Mutating a minibinder against a bacterial IS200/IS605 family transposase

Target sequence: MERDFVTLKTRNHSAYRLCYHLVLSMKYRHKCLSAEMLNRLEVIFTDLLVKWGGELIEFGGEPDHVHLLFEVDPTIRLSDLVKNLKSVSARKMRQEFAEQLRPFYWKPYFWNRAYGLMTTVGQANIETLLKYIENQDDPRQLRPPLTSE

Starting minibinder sequence: MTSAEIVRMLTQFVRNTIEFGKQQGMDLLVVEVFIGKAVRKRAKKRGLSDRDTQYVLDQATALVDQAIRELQ

Predicted structure:
Amino acid sequence: MERDFVTLKTRNHSAYRLCYHLVLSMKYRHKCLSAEMLNRLEVIFTDLLVKWGGELIEFGGEPDHVHLLFEVDPTIRLSDLVKNLKSVSARKMRQEFAEQLRPFYWKPYFWNRAYGLMTTVGQANIETLLKYIENQDDPRQLRPPLTSE
Amino acid sequence: MTSAEIVRMLTQFVRNTIEFGKQQGMDLLVVEVFIGKAVRKRAKKRGLSDRDTQYVLDQATALVDQAIRELQ
Repeated sequence: MERDFVTLKTRNHSAYRLCYHLVLSMKYRHKCLSAEMLNRLEVIFTDLLVKWGGELIEFGGEPDHVHLLFEVDPTIRLSDLVKNLKSVSARKMRQEFAEQLRPFYWKPYFWNRAYGLMTTVGQANIETLLKYIENQDDPRQLRPPLTSE
Repeated sequence: MTSAEIVRMLTQFVRNTIEFGKQQGMDLLVVEVFIGKAVRKRAKKRGLSDRDTQYVLDQATALVDQAIRELQ
């Protein structure tokens, strides 16, 4: 299947950064990521992206996979970045959560080799979505604002 | 509110947000990320169990997948 990756650059106020959506899944799709592990992964990925001169915009996760939304300079080689994100995070997680991971992995595994990576629209579209979500945040609240409920 | 009522309202929030993303021509996989964060935040605020929260999140994934197929 050859339709999963398209490189596009769109950003309203910074034409020099590309915004990407990266999906990483656990080796064998084990549902081993706890809330604590997901919080730690967000910190690790935040720090790594800063070191690469980029920014983690959003992070989400389920017990068997994570989503990263991030920006980087268009001169960054994505294959090197993704390799680094996967390698460093896997090492730190295996080191820090060894007991929690032991029932799932008998070898030093963490991420699947395959990953999903695609470009996405720029930061302006993210802000539009967040404003819509905020207006839907609590539909049962009785509020006077025109944009709530 | 009962857990069932909270699940119903969160599921409707998910549907509304997917439809908004479709209307705006947004990447629905990106929309899913923000839906997931919002569902977890709202579920935690309401005291919804992890099991019921995951049920809503699984529905969101399925609905996003369906919406993506419909756009092809």

All structures and effects below are model-based predictions, and none has been tested experimentally.

Problem: Which direction does affinity move with K37V+R40K in the starting binder?

Solution: Downward, by prediction. On the binder's second helix, K37 and R40 form salt bridges with target E58 and E62. Valine removes a charge and lysine shortens an arm, but the mutant has no reliable pose to show which matters. The starting design remains the current lead.

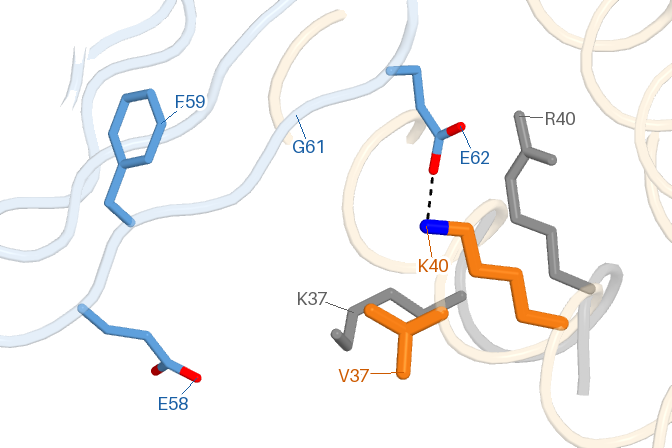
K37V+R40K near target E58 and E62, with old side chains gray, new ones orange and target residues blue. Each close-up shows one of several predicted models, with close polar atoms joined by dashes; some don't hold up in repeat predictions, and the text doesn't count them.

Problem: True or false: K37N strengthens binding.

Solution: False; predicted binding is essentially unchanged. Asparagine trades the salt bridge for hydrogen bonds to target E58 and the F59 backbone, suggesting that this position can do without a charge. K37 stays.

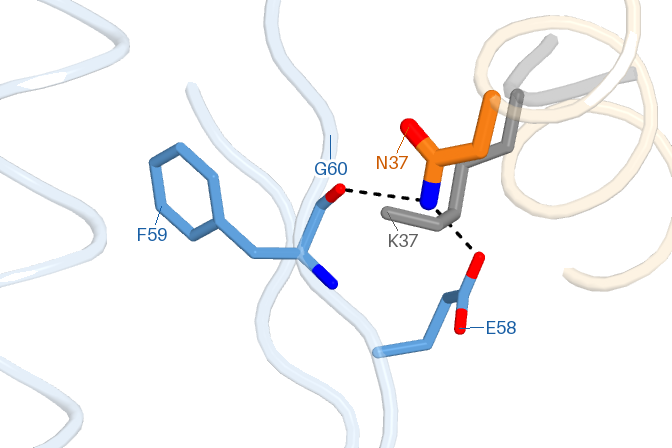
K37N beside target E58, F59 and G60.

Problem: Does D27N+D65Q favour binding or disfavour it?

Solution: The model favours it. Binder loop residue 27, which only grazed the target, now rests against target G116, while Q65 on the third helix brushes target R29. The pose shifts, and binder E32 gains a salt bridge to that arginine. Shedding negative charge may help the binder settle, though neither mutation is isolated. This mutant becomes the current lead.

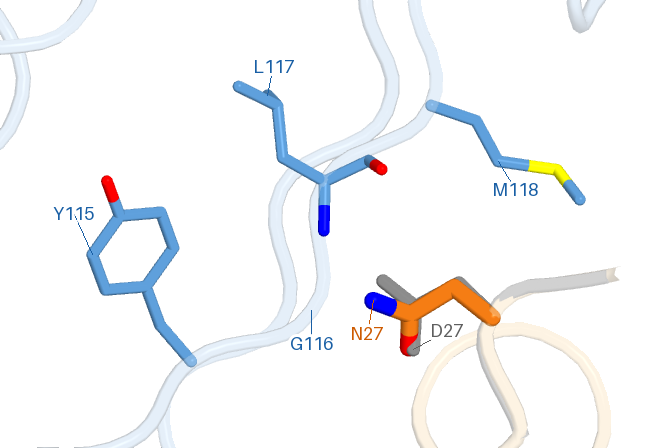
D27N near target Y115 to M118, with the old binder overlaid on the new pose.

Problem: Quick question: does F20Y make the binder bind better?

Solution: No, computed binding stays about the same. Either ring on the first helix lies against target T128, L129 and Y132, and the added hydroxyl finds no evident partner. F20 stays.

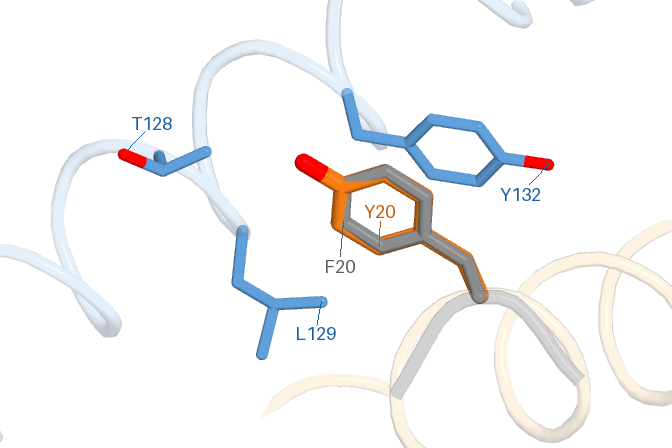
F20Y against target T128, L129 and Y132.

Problem: Would F13R tighten or loosen the grip on the target?

Solution: Likely neither, the model says. On the first helix, phenylalanine packs against target I133 and Q136. Arginine gives up I133 but hydrogen-bonds to Q136 and pairs with target D137, so polar gains may offset lost hydrophobic contact. F13 stays.

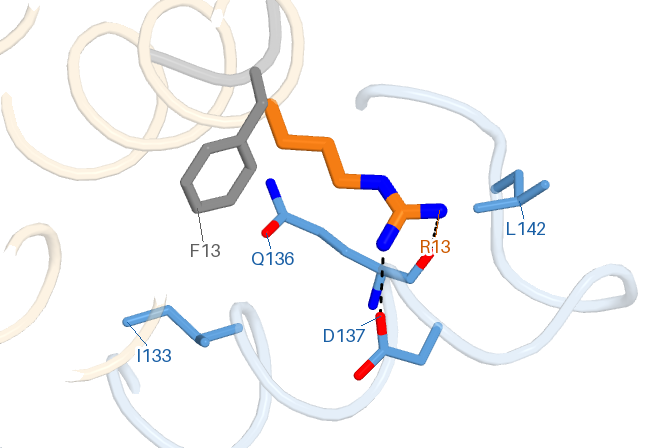
F13R near target I133, Q136 and D137.

Problem: Should L29Y+F34N go into the affinity-maturation round?

Solution: No; it is predicted to undermine binding severely. On the second helix, L29 sits against target V23, Y115 and G116, while F34 covers target I126, L129 and L130. Tyrosine adds bulk and asparagine is a poor match for a greasy patch. Either could be responsible, and the mutant's pose is too uncertain to interpret.

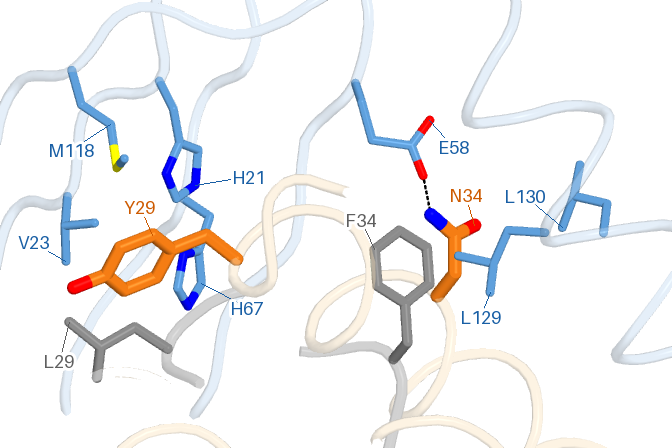
L29Y+F34N near target V23, M118, L129 and L130.

Problem: Which direction does affinity move with V30H+Q65E?

Solution: Downward, in the model. Histidine keeps valine's contacts with target V23, G116 and M118 and adds a hydrogen bond to the target's H21 backbone. E65 forms a salt bridge with target R29, while binder L29 loses target G116. A larger, polar ring may fit this hydrophobic spot badly, but the contacts do not settle the cause. Both mutations are dropped.

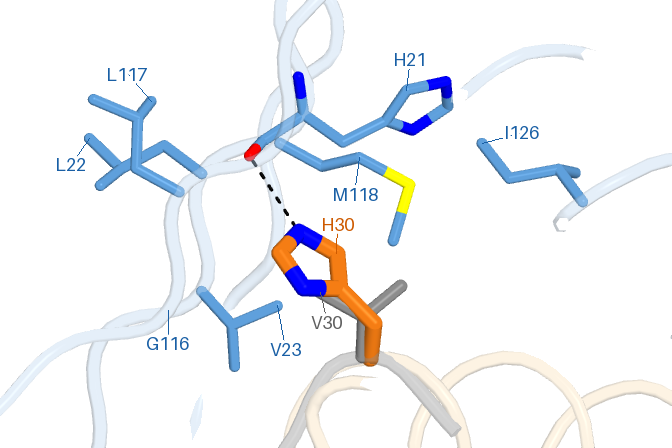
V30H among target H21, V23, G116 and M118.

Problem: True or false: R40F+T61H strengthens binding.

Solution: False; predicted binding gets much weaker, and no dependable pose emerges. Phenylalanine cannot replace arginine's salt bridge to target E62, while T61, on the third helix, only skims target R29 and D64. Losing the bridge is a plausible but unproven cause. The current lead stands.

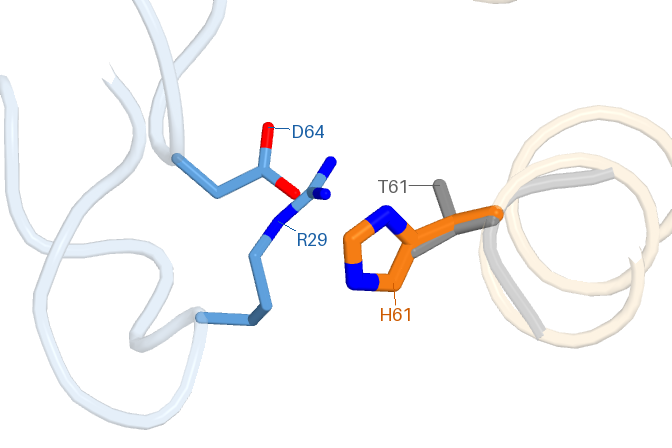
T61H near target R29 and D64, with the mutant overlaid on the earlier pose.

Problem: Does G36R favour binding or disfavour it?

Solution: It strongly favours predicted binding. Glycine on the second helix makes no lasting contact, whereas arginine reaches target E62 for a salt bridge and leans on target H65. Elsewhere, binder T17 meets target Y132 and binder N27 meets target M118. Charge pairing probably drives the gain, and replacing glycine may also steady the helix. This mutant is now the current lead.

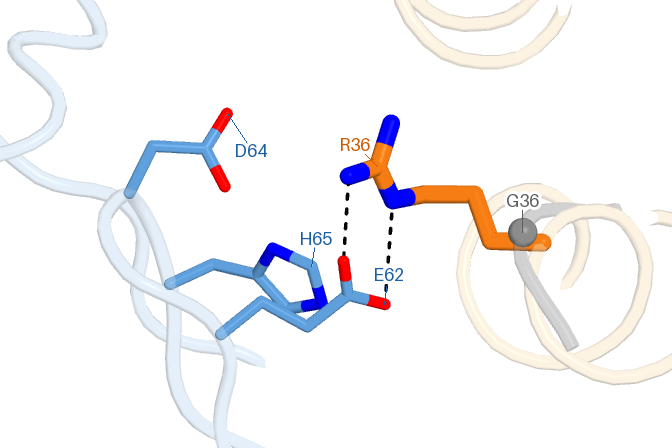
G36R beside target E62, D64 and H65.

Problem: Does L29Y+E32D make the binder bind better?

Solution: No, it is expected to bind far worse. Tyrosine keeps leucine's partners and adds target A114, and the shorter aspartate still pairs with target R29. With those contacts intact, the loss has no clear explanation, though poorer fit is possible at either position. Neither mutation is kept.

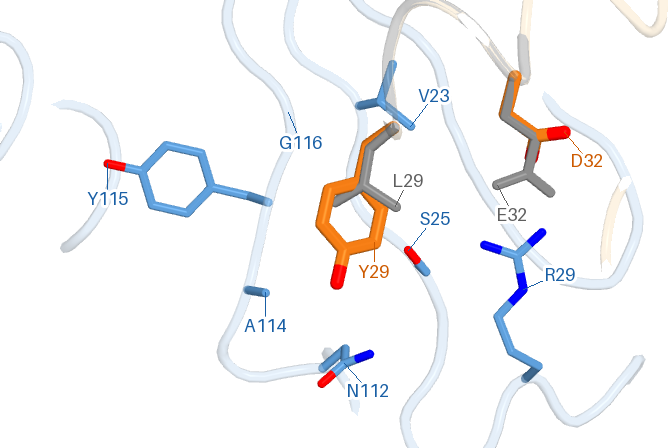
L29Y+E32D near target V23, R29, A114 and Y115.

Problem: Would L29I+K37N tighten or loosen the grip?

Solution: Loosen it, by prediction. Isoleucine also adds target A114 to leucine's contacts, while residue 37 goes from grazing target E58 and H67 to no stable contact. K37N was neutral in an earlier background, which casts suspicion on isoleucine's different branching without proving it. The current lead is unchanged.

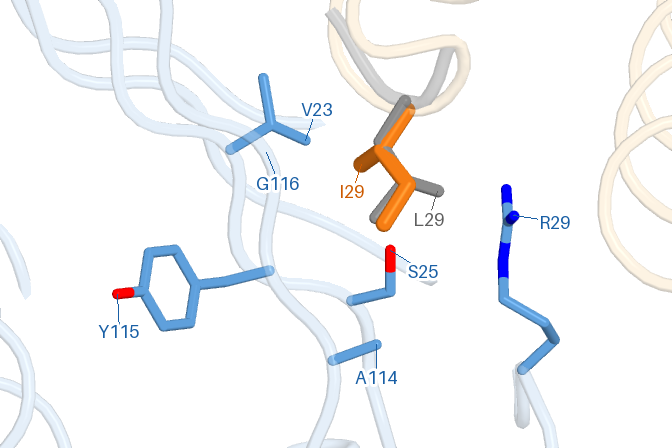
L29I near target V23, A114, Y115 and G116.

Problem: Should L29F go into the affinity-maturation round?

Solution: No; alone, it sharply undermines modelled binding. The ring touches target V23, A114, Y115 and G116, and binder E32 ends up near the like-charged target D64. Every mutant replacing L29 has fared worse, suggesting that this site suits leucine's shape more than it rewards extra contact.

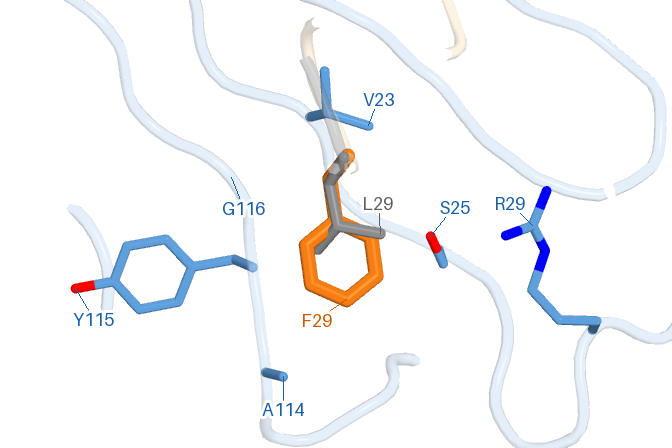
L29F near target V23, A114, Y115 and G116.

Problem: Which direction does affinity move with R36M?

Solution: Steeply downward, as computed. Methionine is long but uncharged, and it loses both the salt bridge to target E62 and the contact with target H65. The pose shifts, separating binder N27 from target M118 and binder V30 from target L117. Arginine's charge thus seems to matter beyond simply replacing glycine, and R36 stays.

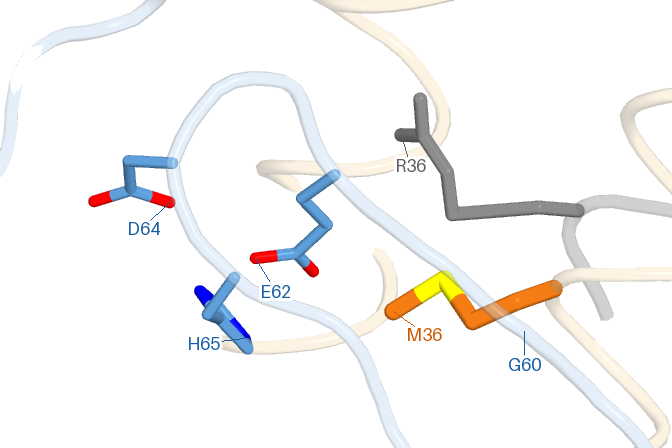
R36M beside target E62, D64 and H65.

Problem: True or false: T17W strengthens binding.

Solution: False; modelled binding weakens greatly. Threonine on the first helix fits against target Y132 and I133, and tryptophan spreads further to target L129, P139 and L142. However, binder F13, N16 and F20 lose contacts with target Q136, Y132 and T128, respectively. The large ring probably props the helix away from the target, so T17 stays.

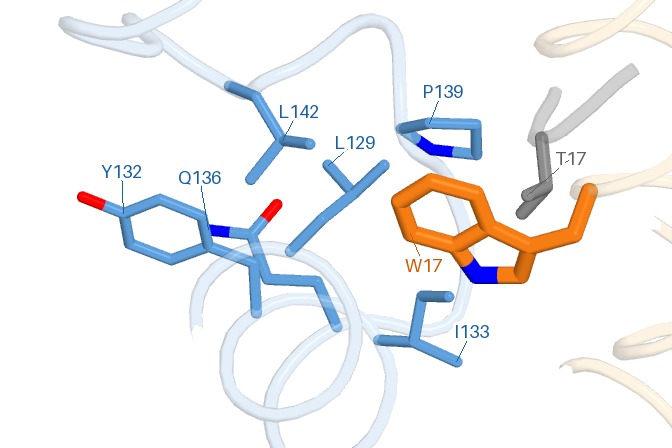
T17W among target L129, Y132, I133, P139 and L142.

Problem: Does E32L favour binding or disfavour it?

Solution: The prediction strongly disfavours it, and the mutant has no trustworthy pose. Leucine on the second helix cannot reproduce glutamate's salt bridge to target R29, which probably helps anchor the binder. E32 stays.

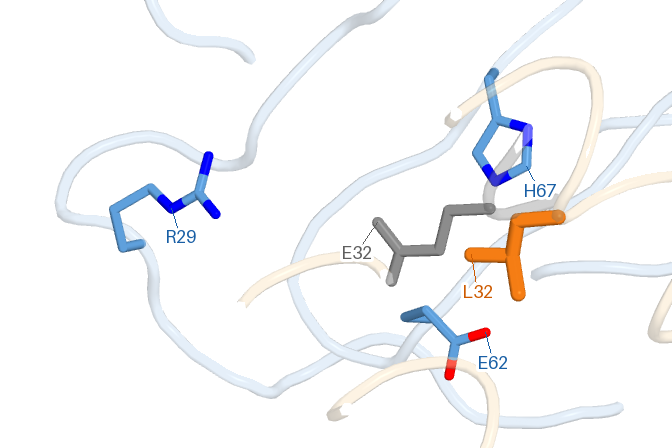
E32L near target R29, E62 and H67.

Problem: Does K37Q+Q54E make the binder bind better?

Solution: Yes, predicted binding goes up. Residue 37 stops grazing target E58 and only brushes target H67, and residue 54 on the third helix loses its faint contact with target K31. Binder F34 gains packing against target H21, but these small changes do not clearly explain the improvement or assign it to either mutation. This mutant becomes the current lead.

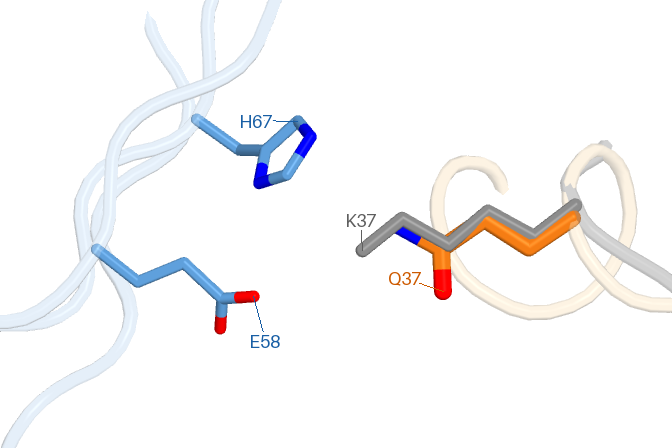
K37Q near target E58 and H67.

The best design overall carries D27N+G36R+K37Q+Q54E+D65Q. It has a confidently modelled interface and is predicted to bind far better than the starting design.

Final sequence: MTSAEIVRMLTQFVRNTIEFGKQQGMNLLVVEVFIRQAVRKRAKKRGLSDRDTEYVLDQATALVQQAIRELQ

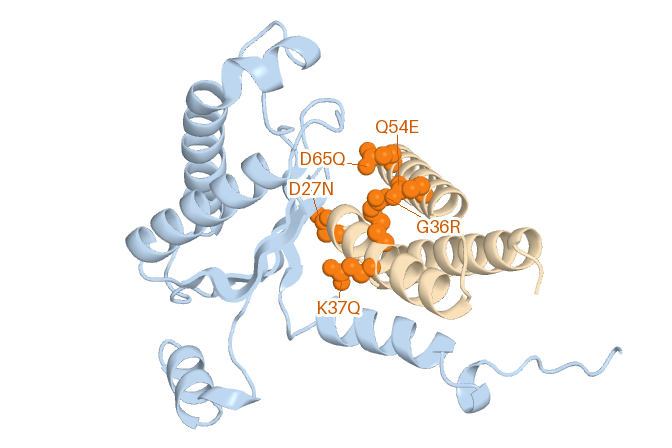
The final complex, with the target pale blue, the binder pale orange and side chains that differ from the start as orange spheres.

For this target, the predictions favour a close-fitting hydrophobic face bordered by matched charges. Binder F13, T17, F20, M26, V31 and F34 cover the target's helical surface from I126 to Q136, while L29, V30 and V33 meet the sheet around target V23, with neutral N27 alongside. Position 29 appears to need leucine, and position 17 a small side chain. Position 20 accepts either phenylalanine or tyrosine, and position 13 tolerates arginine.

Among the charges, the best-supported choices are arginine at binder 36 for target E62 and glutamate at binder 32 for target R29. Binder R40 also pairs with target E62, R42 with target D137, and D58 with target K31, though none is tested alone. Position 37 can be neutral and polar. The predictions argue against aromatic bulk at 17 or 29, hydrophobic replacements at 32 or 36, and assuming that more contacts mean a better fit.